# Nanobody variants against a putative pterin-4-alpha-carbinolamine dehydratase

Target, a bacterial putative pterin-4-alpha-carbinolamine dehydratase: MAQLDDTDRQTLETVLFPRGWQRDGETLKRTYRFADFVQAFGWMNQVALVAERINHHPEWRNVWNRVEVTLTTHDAGGLTAKDVALAQAMEQLAMPFLADRTA

Starting nanobody, numbered sequentially along the chain: EVQLLESGGGEVQPGGSLRLSCAASGFTFRTYDMSWYRQAPGKQREWVSTIDIDGDIYYAESVKGRFTISRDNAKNTLYLQMSSLRAEDTAVYYCAATRYDTRTRRFILYWGQGTLVTVKP

All structures and binding effects here are computed predictions, not experimental findings.

## The binding loops at target Pro18 and Met95

Step 1. The binder bearing Thr50Ser in CDR2 and Tyr100Val in CDR3 is predicted to stick far worse than the starting design, which remains the reference. In the reference, binder Thr50 rests against target Pro18 and hydrogen-bonds to its backbone, while binder Tyr100 covers target Met95, Pro96 and Ala99. Both replacements are smaller and may sacrifice packing, but the variant cannot be placed reliably, and neither edit can be blamed alone.

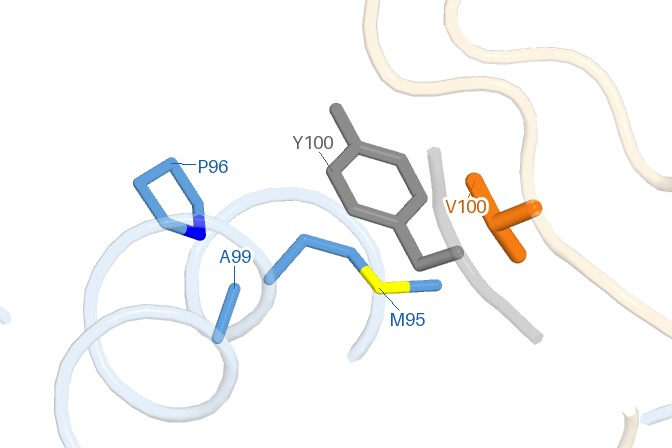
Tyr100Val, with the old side chain in gray, the new one in orange, and target Met95, Pro96 and Ala99 in blue. The close-ups each come from a single predicted structure, whose polar contacts are dashed; only those that persist from model to model count as bonds in the text.

Step 2. When Thr98His in CDR3 is modeled, the stability of the complex is essentially unaffected. The threonine has no consistent partner, and the larger histidine only grazes target Pro18, apparently too lightly to matter. The reference stays.

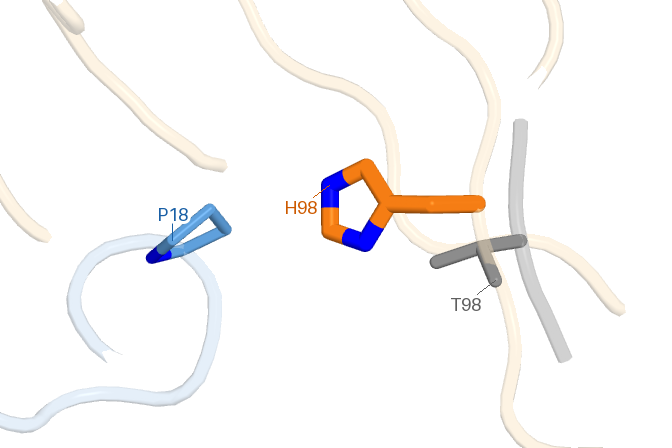
Thr98His beside target Pro18.

Step 3. Ser35Phe in CDR1 with Thr102Met in CDR3. Predicted outcome: loss of affinity. Binder Ser35 originally brushes target Pro18, and binder Thr102 just reaches target Ala99 and Asp100. A phenyl ring might crowd Pro18, but the edits come together and yield no trustworthy structure, so the cause is open. Both are dropped.

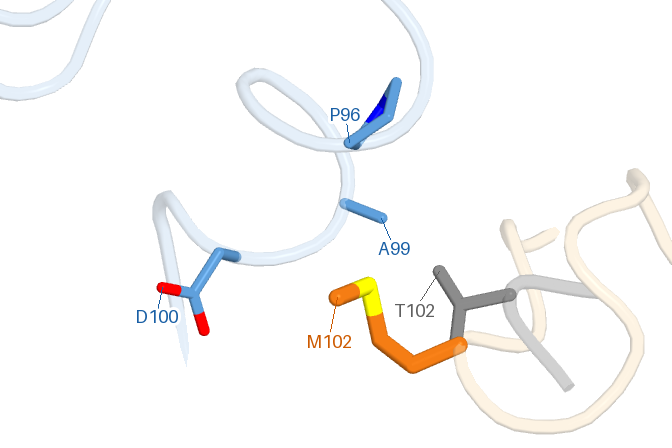
Thr102Met with target Pro96, Ala99 and Asp100.

Step 4. With Tyr58Glu in CDR2 and Tyr100Met, the binder is expected to hold the target less well than the reference does. The pair removes two aromatic rings, one against target Gly20 and one over target Met95, Pro96 and Ala99. The variant's binding geometry is uncertain, so contacts cannot explain the loss. Neither edit is kept.

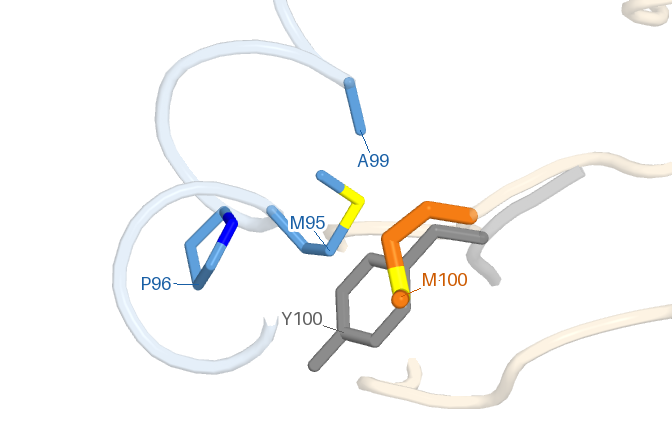
Tyr100Met laid onto the earlier design's pose, with target Met95, Pro96 and Ala99.

Step 5. Modeling Thr102Leu in the binder leaves the complex about as stable as before. Where threonine skims target Ala99 and Asp100, leucine settles against target Pro96 and Ala99. The nonpolar match is reasonable but brings no clear benefit, and the reference stands.

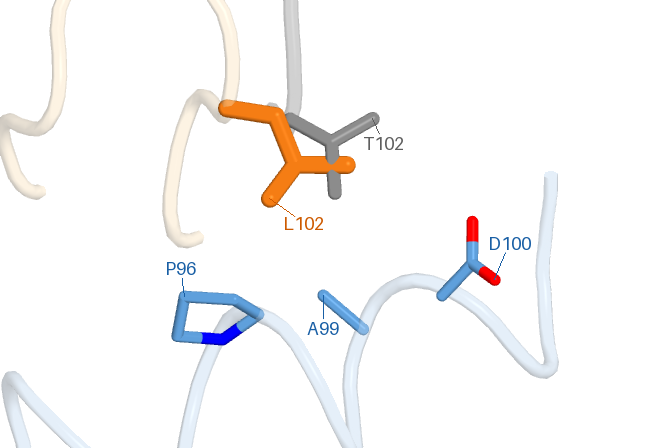
Thr102Leu near target Pro96, Ala99 and Asp100.

## The target stretch from Glu13 to Gly20

Step 6. The binder bearing Tyr58Leu is predicted to stick better than the reference, and replaces it. Like tyrosine, leucine lies against target Gly20, a loop residue just past a helix. The differences appear elsewhere: binder Tyr37 hydrogen-bonds to the backbone of target Glu13, binder Gln44 hydrogen-bonds to target Asp6, and binder Trp111 meets target Thr14. Binder Tyr100 loses touch with target Pro96. The smaller side chain may let the framework settle closer to the target in this design.

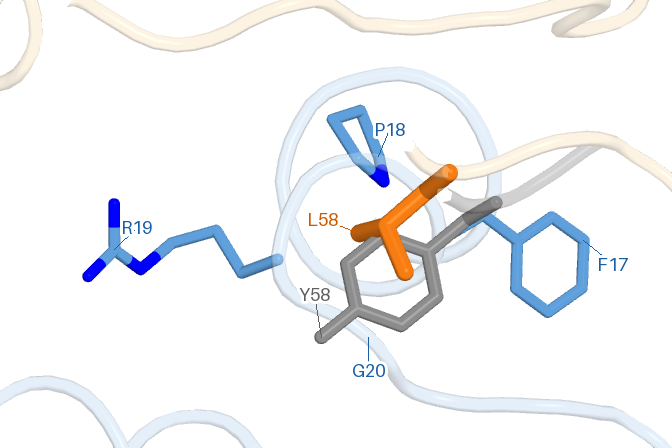
Tyr58Leu with target Phe17, Pro18, Arg19 and Gly20.

Step 7. When Asp52Gln in CDR2 is modeled, the complex is greatly stabilized. Aspartate's salt bridge with target Arg101 gives way to a hydrogen bond from glutamine to the backbone of target Pro18. Backbone carbonyls near the end of a helix often have room for a partner, and glutamine is both longer than aspartate and able to donate a hydrogen bond, which plausibly explains the gain. The edit joins Leu58 in the reference.

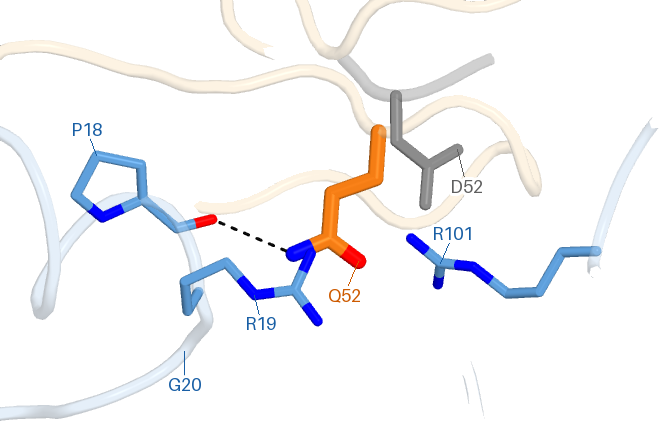
Asp52Gln with target Pro18, Arg19, Gly20 and Arg101.

Step 8. Thr98His with Leu109Ile, both in CDR3. Predicted outcome: gain of affinity. Histidine now presses against target Pro18, where threonine has no lasting contact, and isoleucine keeps leucine's contact with target Thr14. Binder Phe107 also gains packing against target Glu91, Gln92 and Met95, suggesting a better seated loop. Thr98His alone is neutral in step 2, but on a different background, so the credit cannot be divided. Both edits enter the reference.

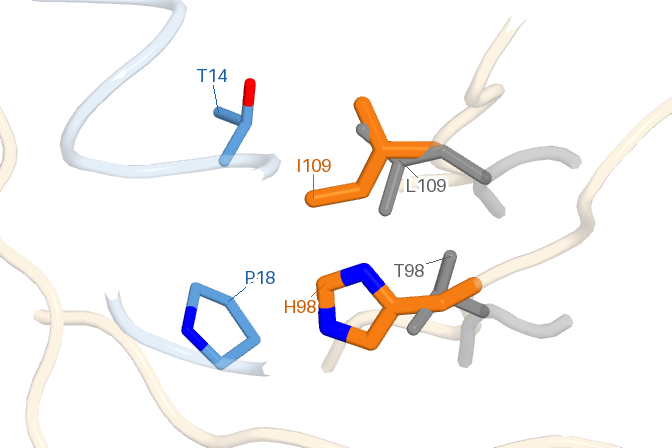
Leu109Ile and Thr98His with target Thr14 and Pro18.

## CDR2 and CDR3 around target Arg19

Step 9. The binder carrying Leu58Tyr and Tyr100Phe is expected to stick about as well as the reference. Leucine at 58 by now spans target Pro18, Arg19 and Gly20, whereas tyrosine reaches only Gly20. Phenylalanine at 100 keeps the contact with target Met95 without a hydroxyl, and binder Asp54 parts from target Thr102. The contacts do not explain why undoing step 6 costs so little here. The pair is not adopted.

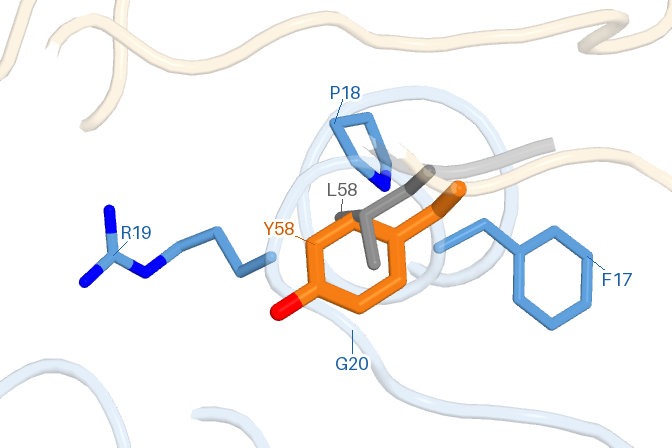
Leu58Tyr with target Phe17, Pro18, Arg19 and Gly20.

Step 10. When Gln52Asp and Tyr100Phe are modeled together, the complex is destabilized. Aspartate gives up the hydrogen bond to target Pro18 and finds no stable partner, while phenylalanine touches target Gln92 in addition to Met95. Binder Asp33 gains a salt bridge with target Arg19, but binder Arg105 loses its backbone hydrogen bond to target Gln92, and binder Phe107 leaves target Arg19 and Met95. Step 7 points to position 52 as the likelier cause, though this pair cannot show it. The reference stays.

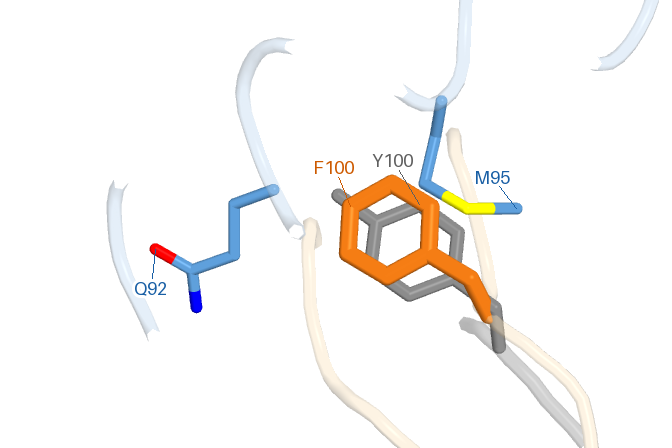
Tyr100Phe with target Gln92 and Met95.

Step 11. Gln52Asp with Leu58Tyr. Predicted outcome: loss of affinity. The hydrogen bond to target Pro18 disappears again, and tyrosine covers target Arg19 and Gly20 but misses Pro18. Binder Asp54, Arg105 and Phe107 lose contacts with target Thr102, Gln92 and Glu91, respectively. The salt bridge from binder Asp33 to target Arg19 forms once more, evidently without compensating. Both edits are set aside.

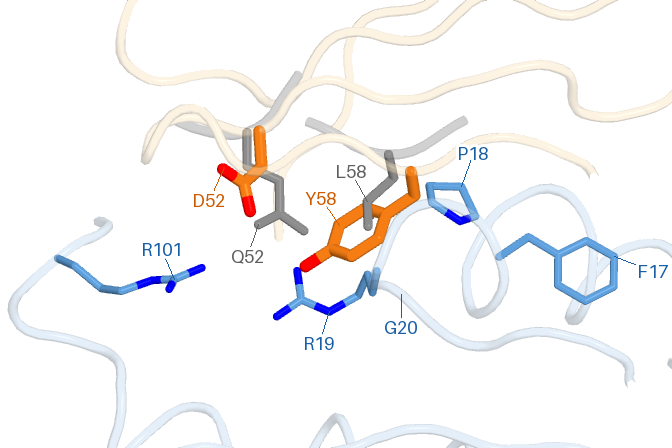
Leu58Tyr and Gln52Asp with target Phe17 to Gly20 and Arg101.

Step 12. With Gln52Asp alone, the binder is predicted to stick worse than the reference. Aspartate trades the bond to target Pro18 for a glancing contact with target Arg101. Binder Phe107 slips off target Met95, while binder Asp33 pairs with target Arg19. This single edit is enough to cause a loss, which supports a role for the backbone hydrogen bond. Gln52 is retained.

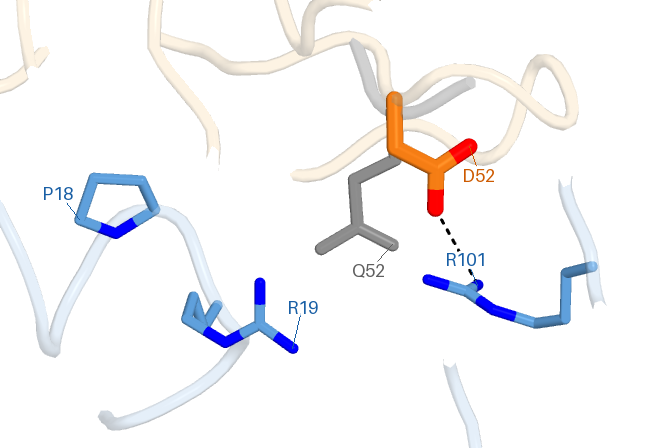
Gln52Asp with target Pro18, Arg19 and Arg101.

## The target surface from Gln92 to Thr102

Step 13. When Arg105Tyr in CDR3 is modeled, stability is about unchanged. Both residues hydrogen-bond to target Gln92 through their own backbone, which probably explains why swapping a charged side chain for a ring matters little. Binder Asp54 loses its contact with target Thr102. The reference keeps arginine.

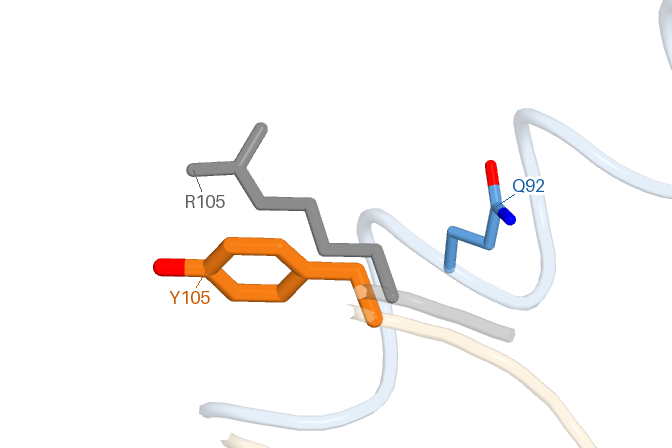
Arg105Tyr beside target Gln92.

Step 14. Tyr100Ala. Predicted outcome: no appreciable change in affinity. Even alanine's methyl group reaches target Met95, as the tyrosine does, and binder Asp54 gains a salt bridge with target Arg101. The ring seems dispensable in this design, a caution against blaming position 100 alone for steps 1 and 4. The edit is not carried forward.

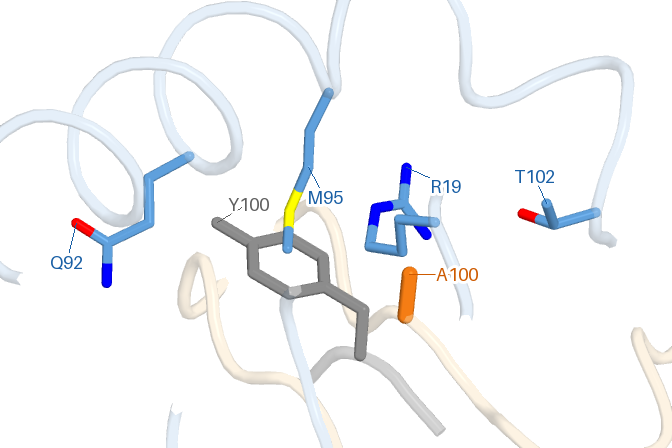
Tyr100Ala with target Arg19, Gln92, Met95 and Thr102.

Step 15. The binder bearing Tyr100Glu is expected to hold on about as well as the reference. Glutamate preserves the contact with target Met95 and also lies along target Arg19, forming a salt bridge. Binder Thr102 and Arg105 gain packing against target Met95 and Gln92, respectively, while binder Asp54 leaves target Thr102. The cost of stripping water from the charges may offset their attraction. Tyrosine stays.

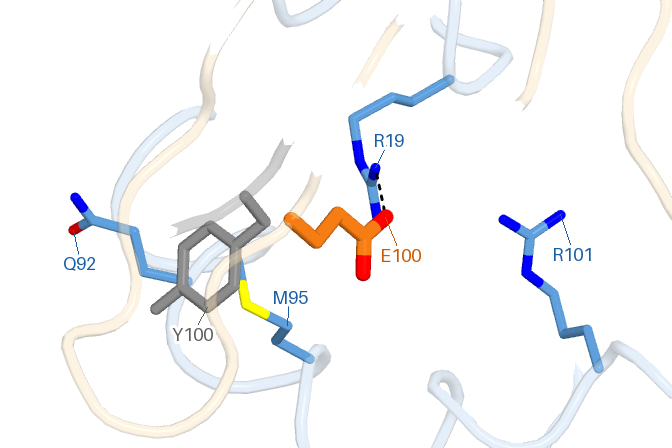
Tyr100Glu with target Arg19, Gln92, Met95 and Arg101.

Step 16. Modeling Asp54Phe in CDR2 leaves the complex about equally stable. Aspartate and phenylalanine both rest against target Thr102 despite their very different chemistry, suggesting that this contact contributes little. The reference is unchanged.

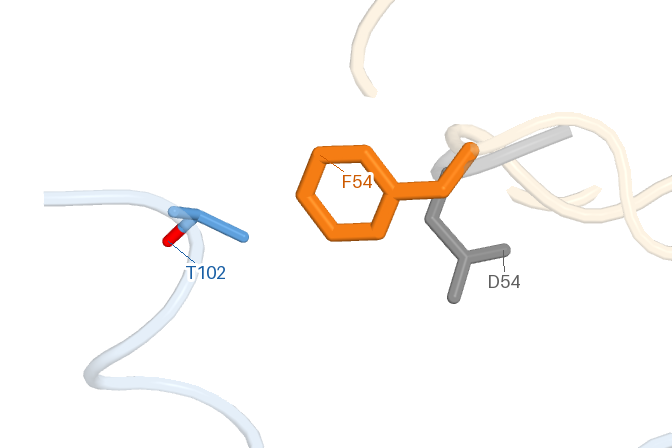
Asp54Phe beside target Thr102.

## The whole interface

The best design of the series is the reference from step 8. It carries Asp52Gln, Tyr58Leu, Thr98His and Leu109Ile, has a confidently modeled interface, and is predicted to bind far better than the start.

Its sequence: EVQLLESGGGEVQPGGSLRLSCAASGFTFRTYDMSWYRQAPGKQREWVSTIQIDGDILYAESVKGRFTISRDNAKNTLYLQMSSLRAEDTAVYYCAAHRYDTRTRRFIIYWGQGTLVTVKP

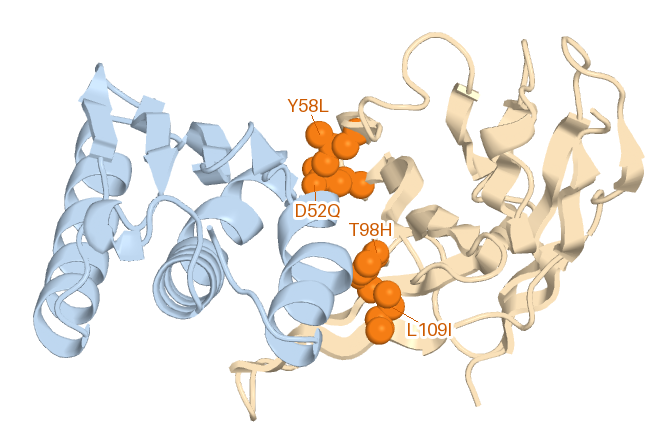
The whole final complex, with the target in pale blue, the binder in pale orange, and side chains that differ from the start as orange spheres.

The predictions favor a binder that surrounds target Pro18. Binder Trp47, Thr50, Leu58 and His98 supply the packing, and position 52 does better with glutamine, which can donate a hydrogen bond to the backbone. Leucine is favored over tyrosine at 58, though its advantage depends on the other residues present.

Along the same helical stretch of the target, the binder's aromatic framework residues Tyr37 and Trp47 hydrogen-bond to Glu13, while its hydrophobic Ile109 and Trp111 cover Thr14. His98 and Ile109 are supported as a pair. The ring of binder Phe107 links target Val15 and Arg19 with Glu91, Gln92 and Met95, although its role, like that of the framework, rests on modeled contacts alone.

Binder positions 54, 100, 102 and 105 tolerate the single edits tried, and an added salt bridge does not guarantee a predicted gain. The predictions argue against aspartate at 52 and against three pairs whose individual effects remain unresolved: Thr50Ser with Tyr100Val, Ser35Phe with Thr102Met, and Tyr58Glu with Tyr100Met.